# An antibody Fv against a bacterial cupin

The starting design is an antibody Fv that sits across the loops and short helical stretches of a bacterial cupin.

Target: MGRTHQPGQSEFKATLPENIDWKPFPAFPSSVRLAVVVGQPAEAAPYVIRVKVPSGVKLMPHSHPEDRVYTVISGIFYIGLGDQFDGGKLQAYPPGSVIVLPGDTSHFHWAKSGEYVTQVTAIGPLGLEYLDPNDDPRNRGDHRGDRD

Starting design: VH: EVQLQQSGPELVQPGASVKISCKTSGYFVQFLFIHWVKQSHGKSLEWIGGILMYNGKTSYKQSFKDKATLTVDKSSSTAYMELNSLTSEDSAVYYCATYGFAYWGQGTLVTVSA VL: DILLTQSPAILSVSPGERVSFSCRASQSIDYYLHWFQQRINGSPRLLIEYADILASGIPSRFSGSGSGTDFTLTINSVESEDIADYYCQQVKKLPTTFGSGTKLEIK

Predicted complex (target, then binder):
Amino acid sequence: MGRTHQPGQSEFKATLPENIDWKPFPAFPSSVRLAVVVGQPAEAAPYVIRVKVPSGVKLMPHSHPEDRVYTVISGIFYIGLGDQFDGGKLQAYPPGSVIVLPGDTSHFHWAKSGEYVTQVTAIGPLGLEYLDPNDDPRNRGDHRGDRD
Amino acid sequence: EVQLQQSGPELVQPGASVKISCKTSGYFVQFLFIHWVKQSHGKSLEWIGGILMYNGKTSYKQSFKDKATLTVDKSSSTAYMELNSLTSEDSAVYYCATYGFAYWGQGTLVTVSA
Amino acid sequence: DILLTQSPAILSVSPGERVSFSCRASQSIDYYLHWFQQRINGSPRLLIEYADILASGIPSRFSGSGSGTDFTLTINSVESEDIADYYCQQVKKLPTTFGSGTKLEIK
């Protein structure tokens, strides 16, 4: 019997950094970019994405249903746990850091020391819910993450 | 680019129901939050509610909770709004919008005959 | 719900004139206000997001200003294609709400 591969993993493929296809993502502030590197995040299958967050941008407290593994690709990733944004709870992670974030864990992050890029490896479907609906960019947007 | 294509005009009887569609195309359409907005003739825009394409989670303005039902079909990337128990007050153009309110459908005219 | 009051209801100006549209919120909405243009038989078109950011593809003659409760949309030199209704919208809190609109007429 032939081997069944996960979607997007049936052939050898390499994606060079210059070919990363950065796009806006509806659930993030309008200046944030997301790229799908492997798979289809909306499907119940493995995915790999990259997220680029410009300097000063905050992502307010939210959670994902799926377990995630973050790898910091560039910049300093500041992430904190909890239901309320609190700069005092942020921990800084330099490039090369690997962070396990269990599903349904409320967290927030901030590009406090400039732009950062993370890679997320997970089993989809990708989900994202804000603790406060008024913080959801899909409802109001936060193109000026440093205005507050 | 994201595009929103709505179903065509509806002429319906009082007391009936109508279901209008908003087909999305473009990138990341499964992650869109689709807003629905009512515009009565000569009047302003009124937010009805919205629905997350990915999981069907809804948010409604209180006054529309018993009037409108929002659903999605993930496989066709299409959002739907059903309006029940139609009266002349429901005659309006209905829009869908997404990426906040950056992209709008062309509108669907609903006319409830007397 | 947050009420948005637009004034005046109608603006009538000549081509090339500067025109300003007023929108006032019933409570502070910080900078969470959008402006829209709607031409006859058209869909709303986003002009200004977050009080003062010009939306993609919008001519530079459009600008926005204000914060808190008082907001202004300005067209620095009105053109005939600007004949439309103009709406403000707050996105600070759900339910999101719209103003009653201002109609721009060209003499």

Numbering is sequential along each chain. Antibody residues are labeled heavy-chain or light-chain, and unlabeled residues belong to the target. Every structure is modeled, and every verdict on binding is a prediction from those models rather than a measurement.

Heavy-chain Phe28 and Phe31 cover a largely nonpolar patch around target Phe25 and Pro26. Both chains meet the polar segment from Arg138 to Arg140, and the light chain follows the target's tail toward Arg147. This design is the current lead until a step improves on it.

## The polar segment and its borders

Step 1 combines heavy-chain L52I with light-chain Y31K and L94N. Heavy-chain Leu52 rests on Arg138, light-chain Tyr31 lies against Arg144 and Arg147, and light-chain Leu94 touches Asn139 while its backbone hydrogen-bonds to Asn134. The variant is predicted to lose much of its affinity. No reliable pose emerges, and the loss cannot be assigned to any one change.

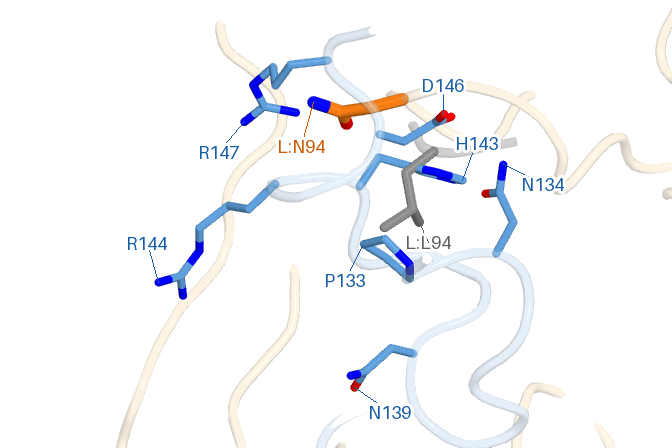
Light-chain L94N is shown with target residues including Asn134 and Asn139, with the old side chain gray, the new one orange and the target blue. Each close-up shows one of several predicted models, with close polar atoms joined by dashes; the description keeps to bonds found in a majority of the models.

Step 2 makes heavy-chain F101N in CDR-H3, where the phenylalanine only grazes Asn139. Modeling suggests that this greatly loosens binding relative to the current lead. The variant has no dependable placement. So faint a contact hardly explains the loss, but the ring may support the loop's shape.

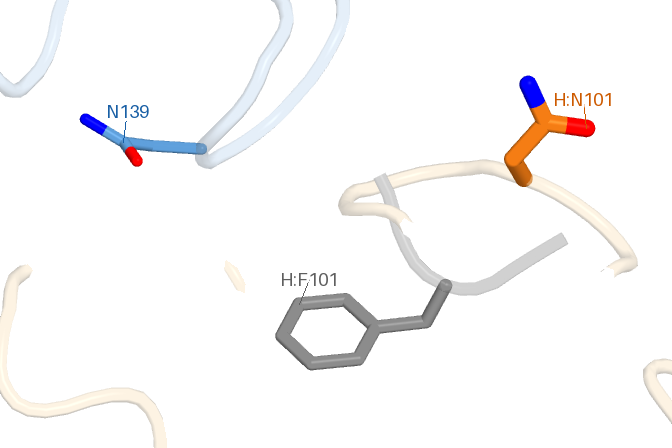
Heavy-chain F101N, laid onto the earlier pose, is shown beside Asn139.

Step 3 tests light-chain K92Y, replacing a CDR-L3 lysine that brushes Asn134 and Arg140. The binder is predicted to perform like the current lead, and the change is dropped. Tyrosine merely skims Arg140, so neither side chain appears to contribute much.

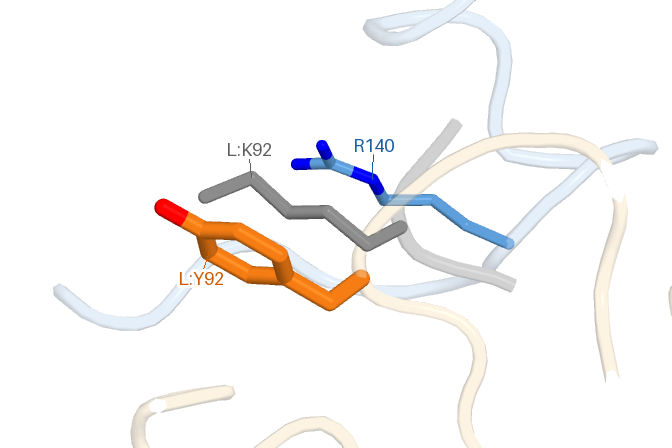
Light-chain K92Y is shown beside Arg140.

## The nonpolar patch and the tail

Step 4 makes heavy-chain F28W in CDR-H1, where phenylalanine nestles among Lys23, Pro24, Phe25, Pro26, Leu34 and Val36. In silico, this should lower affinity sharply. No convincing pose remains, perhaps because the larger indole cannot fit so closely surrounded a site.

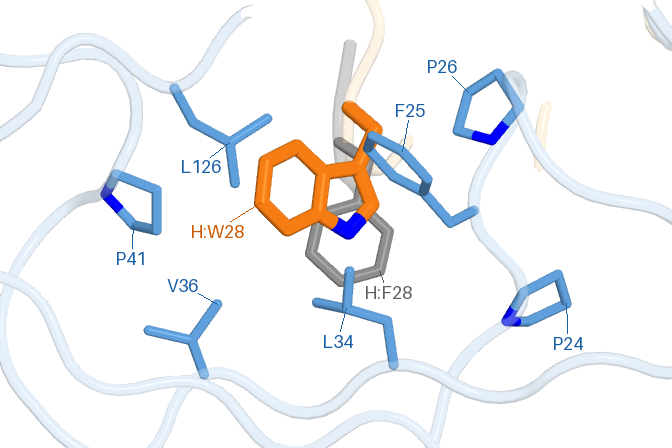
Heavy-chain F28W is shown among Pro24, Phe25, Pro26, Leu34 and Val36.

Step 5 makes heavy-chain Y54M in CDR-H2, where tyrosine lies against Gly127. The change is predicted to favor complex formation and enters the current lead. Methionine meets Ala42, while heavy-chain Asn55 loses its hydrogen bond to Glu129 and light-chain Glu49 approaches the similarly charged Asp142. A flexible nonpolar side chain may fit the patch's edge well enough to outweigh these costs.

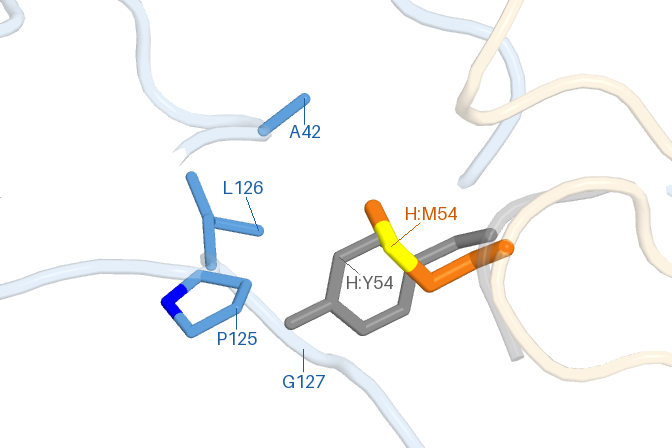
Heavy-chain Y54M is shown with Ala42, Pro125, Leu126 and Gly127.

Step 6 pairs heavy-chain F28R, in the nonpolar patch, with light-chain Y32L, whose tyrosine now hydrogen-bonds to His143. The variant is expected to lose a great deal of affinity. It cannot be placed reliably. Burying a charge among nonpolar groups is a plausible cause, although the lost tyrosine may contribute.

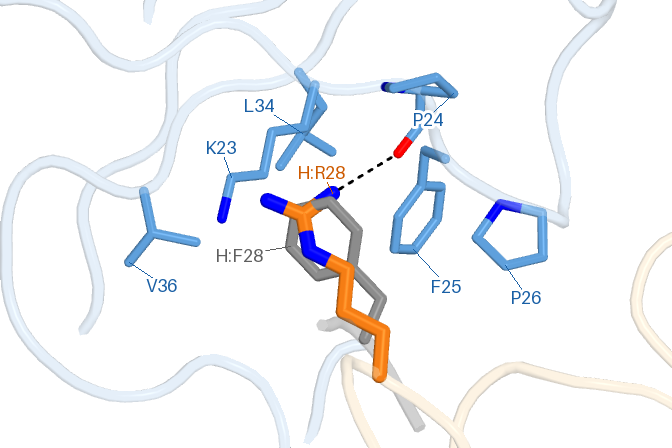
Heavy-chain F28R is shown with Lys23 through Pro26, Leu34 and Val36.

Step 7 makes light-chain I53S in CDR-L2, where isoleucine leans on Arg144. The modeled complex suggests essentially unchanged binding, so the current lead stays. Serine holds no lasting contact, and light-chain contacts with Arg147 lapse, including a salt bridge, while heavy-chain Tyr99 gains Phe25. These tail contacts may be worth little, or the gain may offset them.

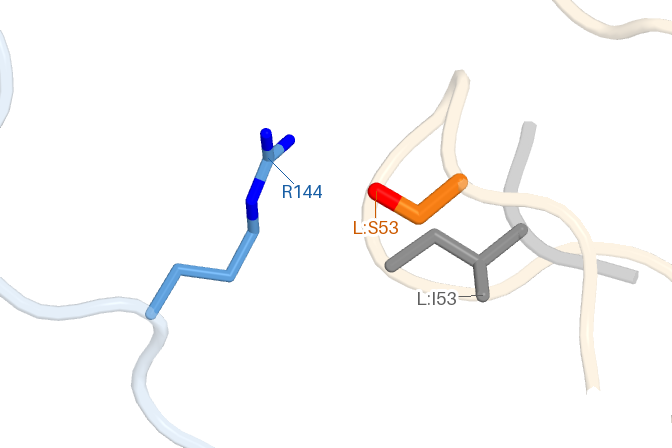
Light-chain I53S is shown beside Arg144.

Step 8 tests heavy-chain Y99W in CDR-H3. The tyrosine touches Pro24 and Pro26 and hydrogen-bonds to the Pro24 backbone. The binder is predicted to outperform the current lead and replaces it. Tryptophan gives up the hydrogen bond but spans Pro24, Phe25 and Pro26. Heavy-chain Met54 also gains Leu126, while light-chain Ile53 leaves Arg144. A broader aromatic face probably suits this run of rings.

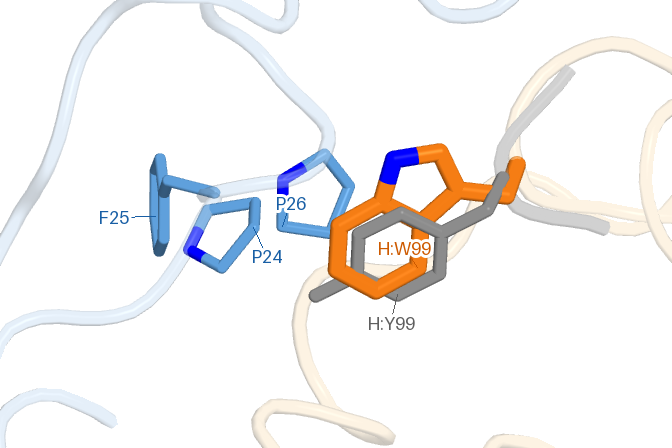
Heavy-chain Y99W is shown with Pro24, Phe25 and Pro26.

Step 9, heavy-chain W99G, replaces the tryptophan lying across those rings. In silico, this should lower affinity, and tryptophan stays. Glycine makes no persistent contact, and new light-chain contacts with Arg144 and Asp148 do not compensate. The result supports the idea that aromatic coverage matters here.

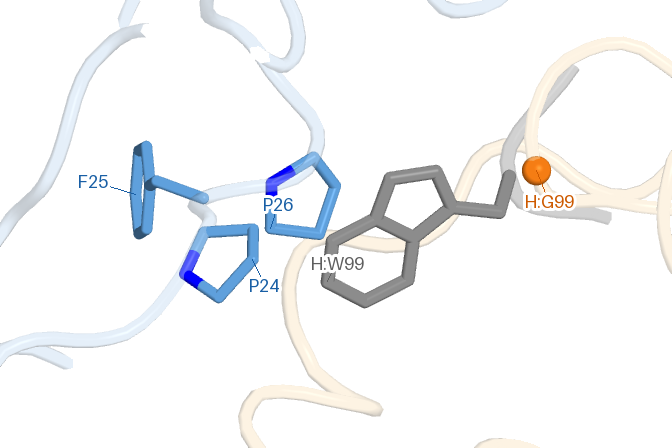
Heavy-chain W99G is shown with Pro24, Phe25 and Pro26.

Step 10 combines light-chain Y32P and A55L. The tyrosine now lies against Arg140 and hydrogen-bonds to it, whereas the alanine has no regular partner on the target. The pair is predicted to favor complex formation and is carried forward. Proline only brushes Arg140, leucine makes no stable contact, and light-chain Tyr50 loses contacts with Gly141 through His143. The contacts do not explain the gain, and neither change can be credited alone.

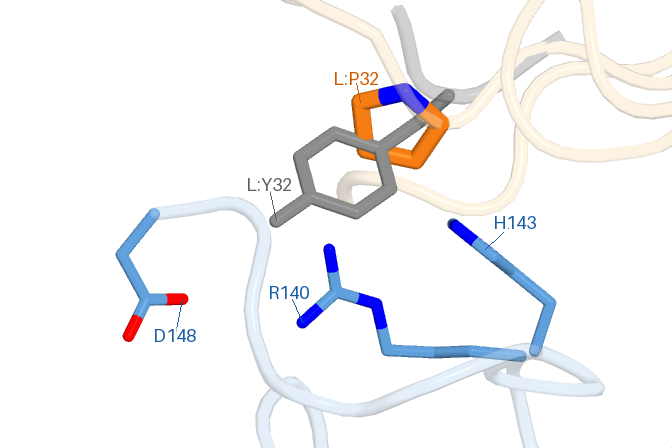
Light-chain Y32P is shown with Arg140, His143 and Asp148.

## Around Arg138 and Asn139

Step 11 makes heavy-chain L52D, where leucine now only just reaches Arg138. The variant is predicted to gain affinity and becomes the current lead. Aspartate forms a salt bridge with Arg138, which also gains a hydrogen bond with the backbone of heavy-chain Phe31. Heavy-chain His35 settles against Asn139, and heavy-chain Met54 against Gly127. A polar neighbor probably suits the arginine better than leucine does.

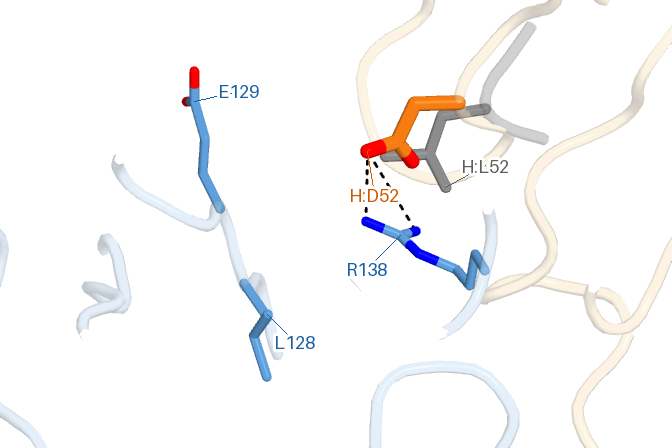
Heavy-chain L52D is shown with Leu128, Glu129 and Arg138.

Step 12 makes heavy-chain G100D, at a CDR-H3 glycine that lightly touches Pro137, Arg138 and Gly141. The modeled complex suggests far looser binding than in the current lead. Aspartate finds no steady partner and the pose shifts. Heavy-chain His35 loses Arg138 and Asn139, and heavy-chain Trp99 trades Pro24 for Arg138. The site may lack room for a charged side chain, or the loop may need glycine's flexibility.

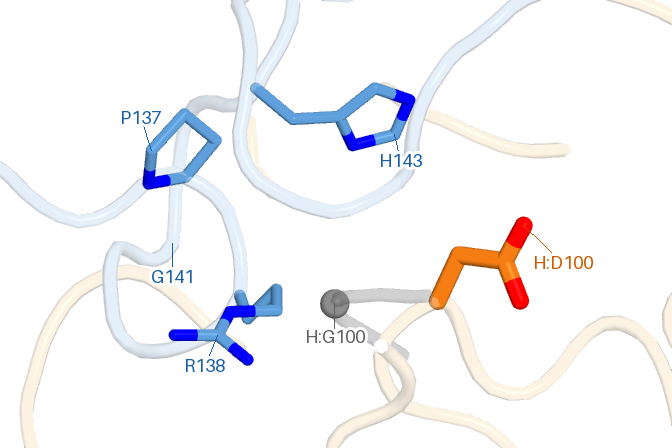
Heavy-chain G100D is shown with Pro137, Arg138, Gly141 and His143.

Step 13 combines heavy-chain F33I and F101W with light-chain I53S. The old residues respectively rest on Arg138, graze Asn139 and brush His143. The binder is predicted to outperform the current lead, and all three changes are kept. Isoleucine stays on Arg138, tryptophan hydrogen-bonds to the Asn139 backbone, and serine skims Arg147. Light-chain Glu49 gains a hydrogen bond to the Asp142 backbone.

The indole may help by adding a donor while preserving aromatic bulk. Since the serine was neutral earlier, the heavy-chain changes are the likelier contributors, but their effects are not separated.

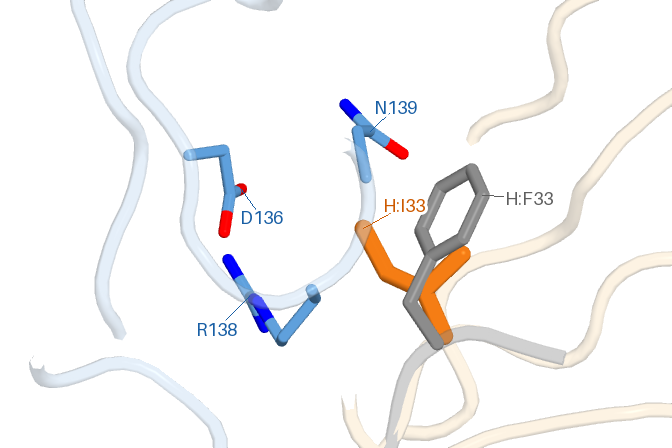
Heavy-chain F33I is shown with Asp136, Arg138 and Asn139.

Step 14 makes heavy-chain I33A, W99M and W101L, at residues that respectively contact Arg138, Pro24 through Pro26, and the Asn139 backbone. In silico, this should lower affinity steeply. Alanine still touches Arg138, but methionine turns to Asn139 and leucine has no lasting contact. Losing both indoles is a likely cause, though no single change is isolated.

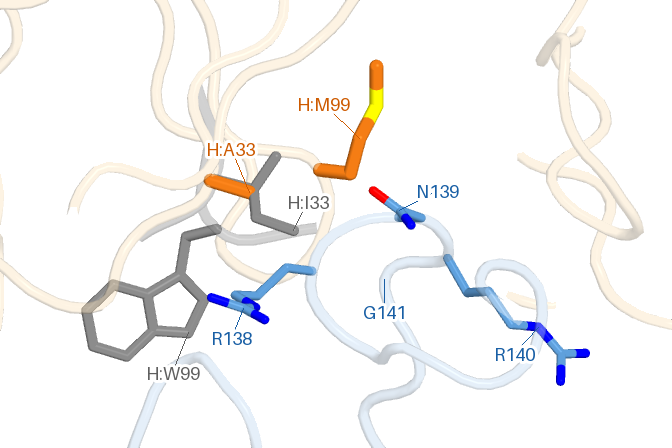
Heavy-chain W99M and I33A are shown with Arg138 through Gly141, with the old binder laid onto the new pose.

Step 15 makes heavy-chain H35N, where histidine hydrogen-bonds to Asn139 and the Arg138 backbone. The change is predicted to disfavor complex formation and is dropped. Asparagine only grazes Arg138. Although it too can form hydrogen bonds, it probably lacks the reach of the imidazole ring.

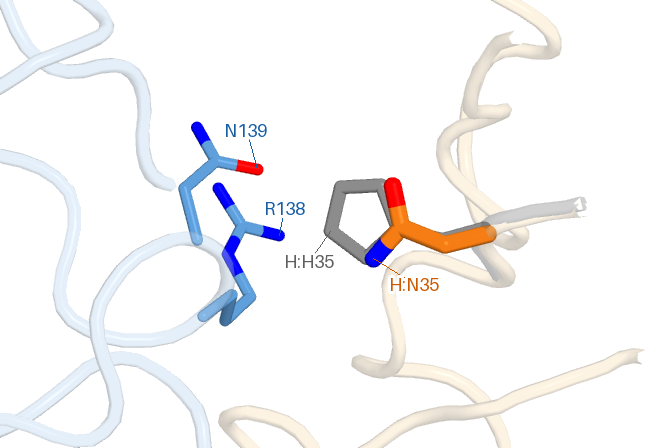
Heavy-chain H35N is shown with Arg138 and Asn139.

Step 16 makes heavy-chain D52H, replacing the aspartate paired with Arg138. The variant is expected to keep roughly the affinity of the current lead, which stays in place. Histidine touches Asp136 and Arg138 only lightly, so the salt bridge appears dispensable. The earlier gain here may owe more to exchanging leucine for a polar residue than to charge pairing.

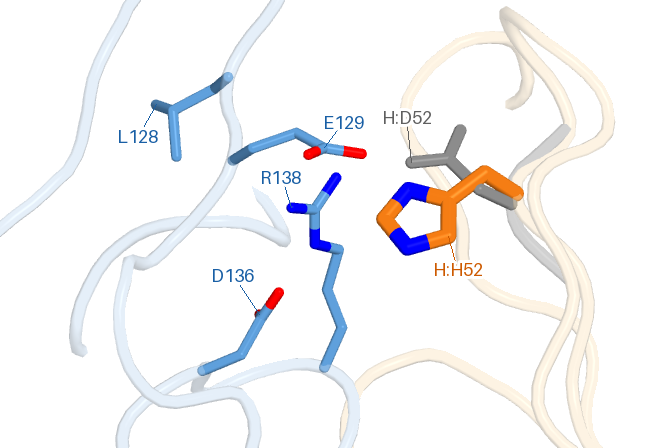
Heavy-chain D52H is shown with Leu128, Glu129, Asp136 and Arg138.

## The whole interface

The best design overall comes from step 13. It carries heavy-chain F33I, L52D, Y54M, Y99W and F101W, with light-chain Y32P, I53S and A55L. Its interface is modeled with confidence, and it is predicted to bind far better than the starting design.

Final design: VH: EVQLQQSGPELVQPGASVKISCKTSGYFVQFLIIHWVKQSHGKSLEWIGGIDMMNGKTSYKQSFKDKATLTVDKSSSTAYMELNSLTSEDSAVYYCATWGWAYWGQGTLVTVSA VL: DILLTQSPAILSVSPGERVSFSCRASQSIDYPLHWFQQRINGSPRLLIEYADSLLSGIPSRFSGSGSGTDFTLTINSVESEDIADYYCQQVKKLPTTFGSGTKLEIK

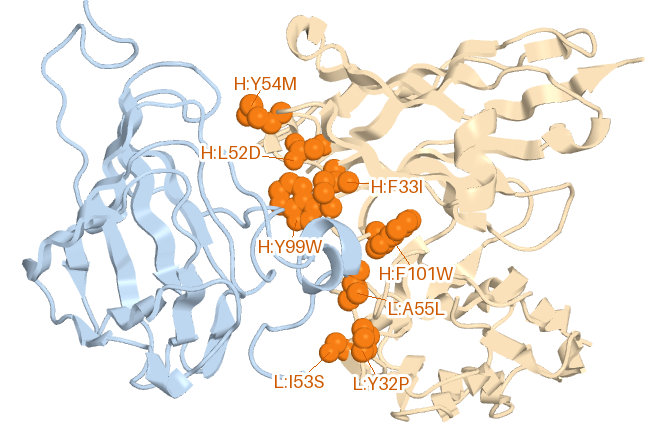
The final complex shows the target in pale blue and the binder in pale orange, with side chains that differ from the start as orange spheres.

On the nonpolar patch, the predictions favor side chains matched to their sites: phenylalanine at heavy-chain 28, tryptophan at heavy-chain 99 and methionine at heavy-chain 54. Around Arg138 and Asn139, they favor histidine at heavy-chain 35, glycine at heavy-chain 100, a polar aspartate or histidine at heavy-chain 52, and an aromatic ring at heavy-chain 101. Light-chain 53 and 92 tolerate the replacements tried, while heavy-chain Ile33 and Trp101 and light-chain Pro32 and Leu55 are supported only in combinations.

The predictions argue against enlarging heavy-chain 28, and probably against charging it. They also disfavor removing the ring at heavy-chain 99 or 101, shortening heavy-chain 35, and placing aspartate at heavy-chain 100, even with a target arginine close by.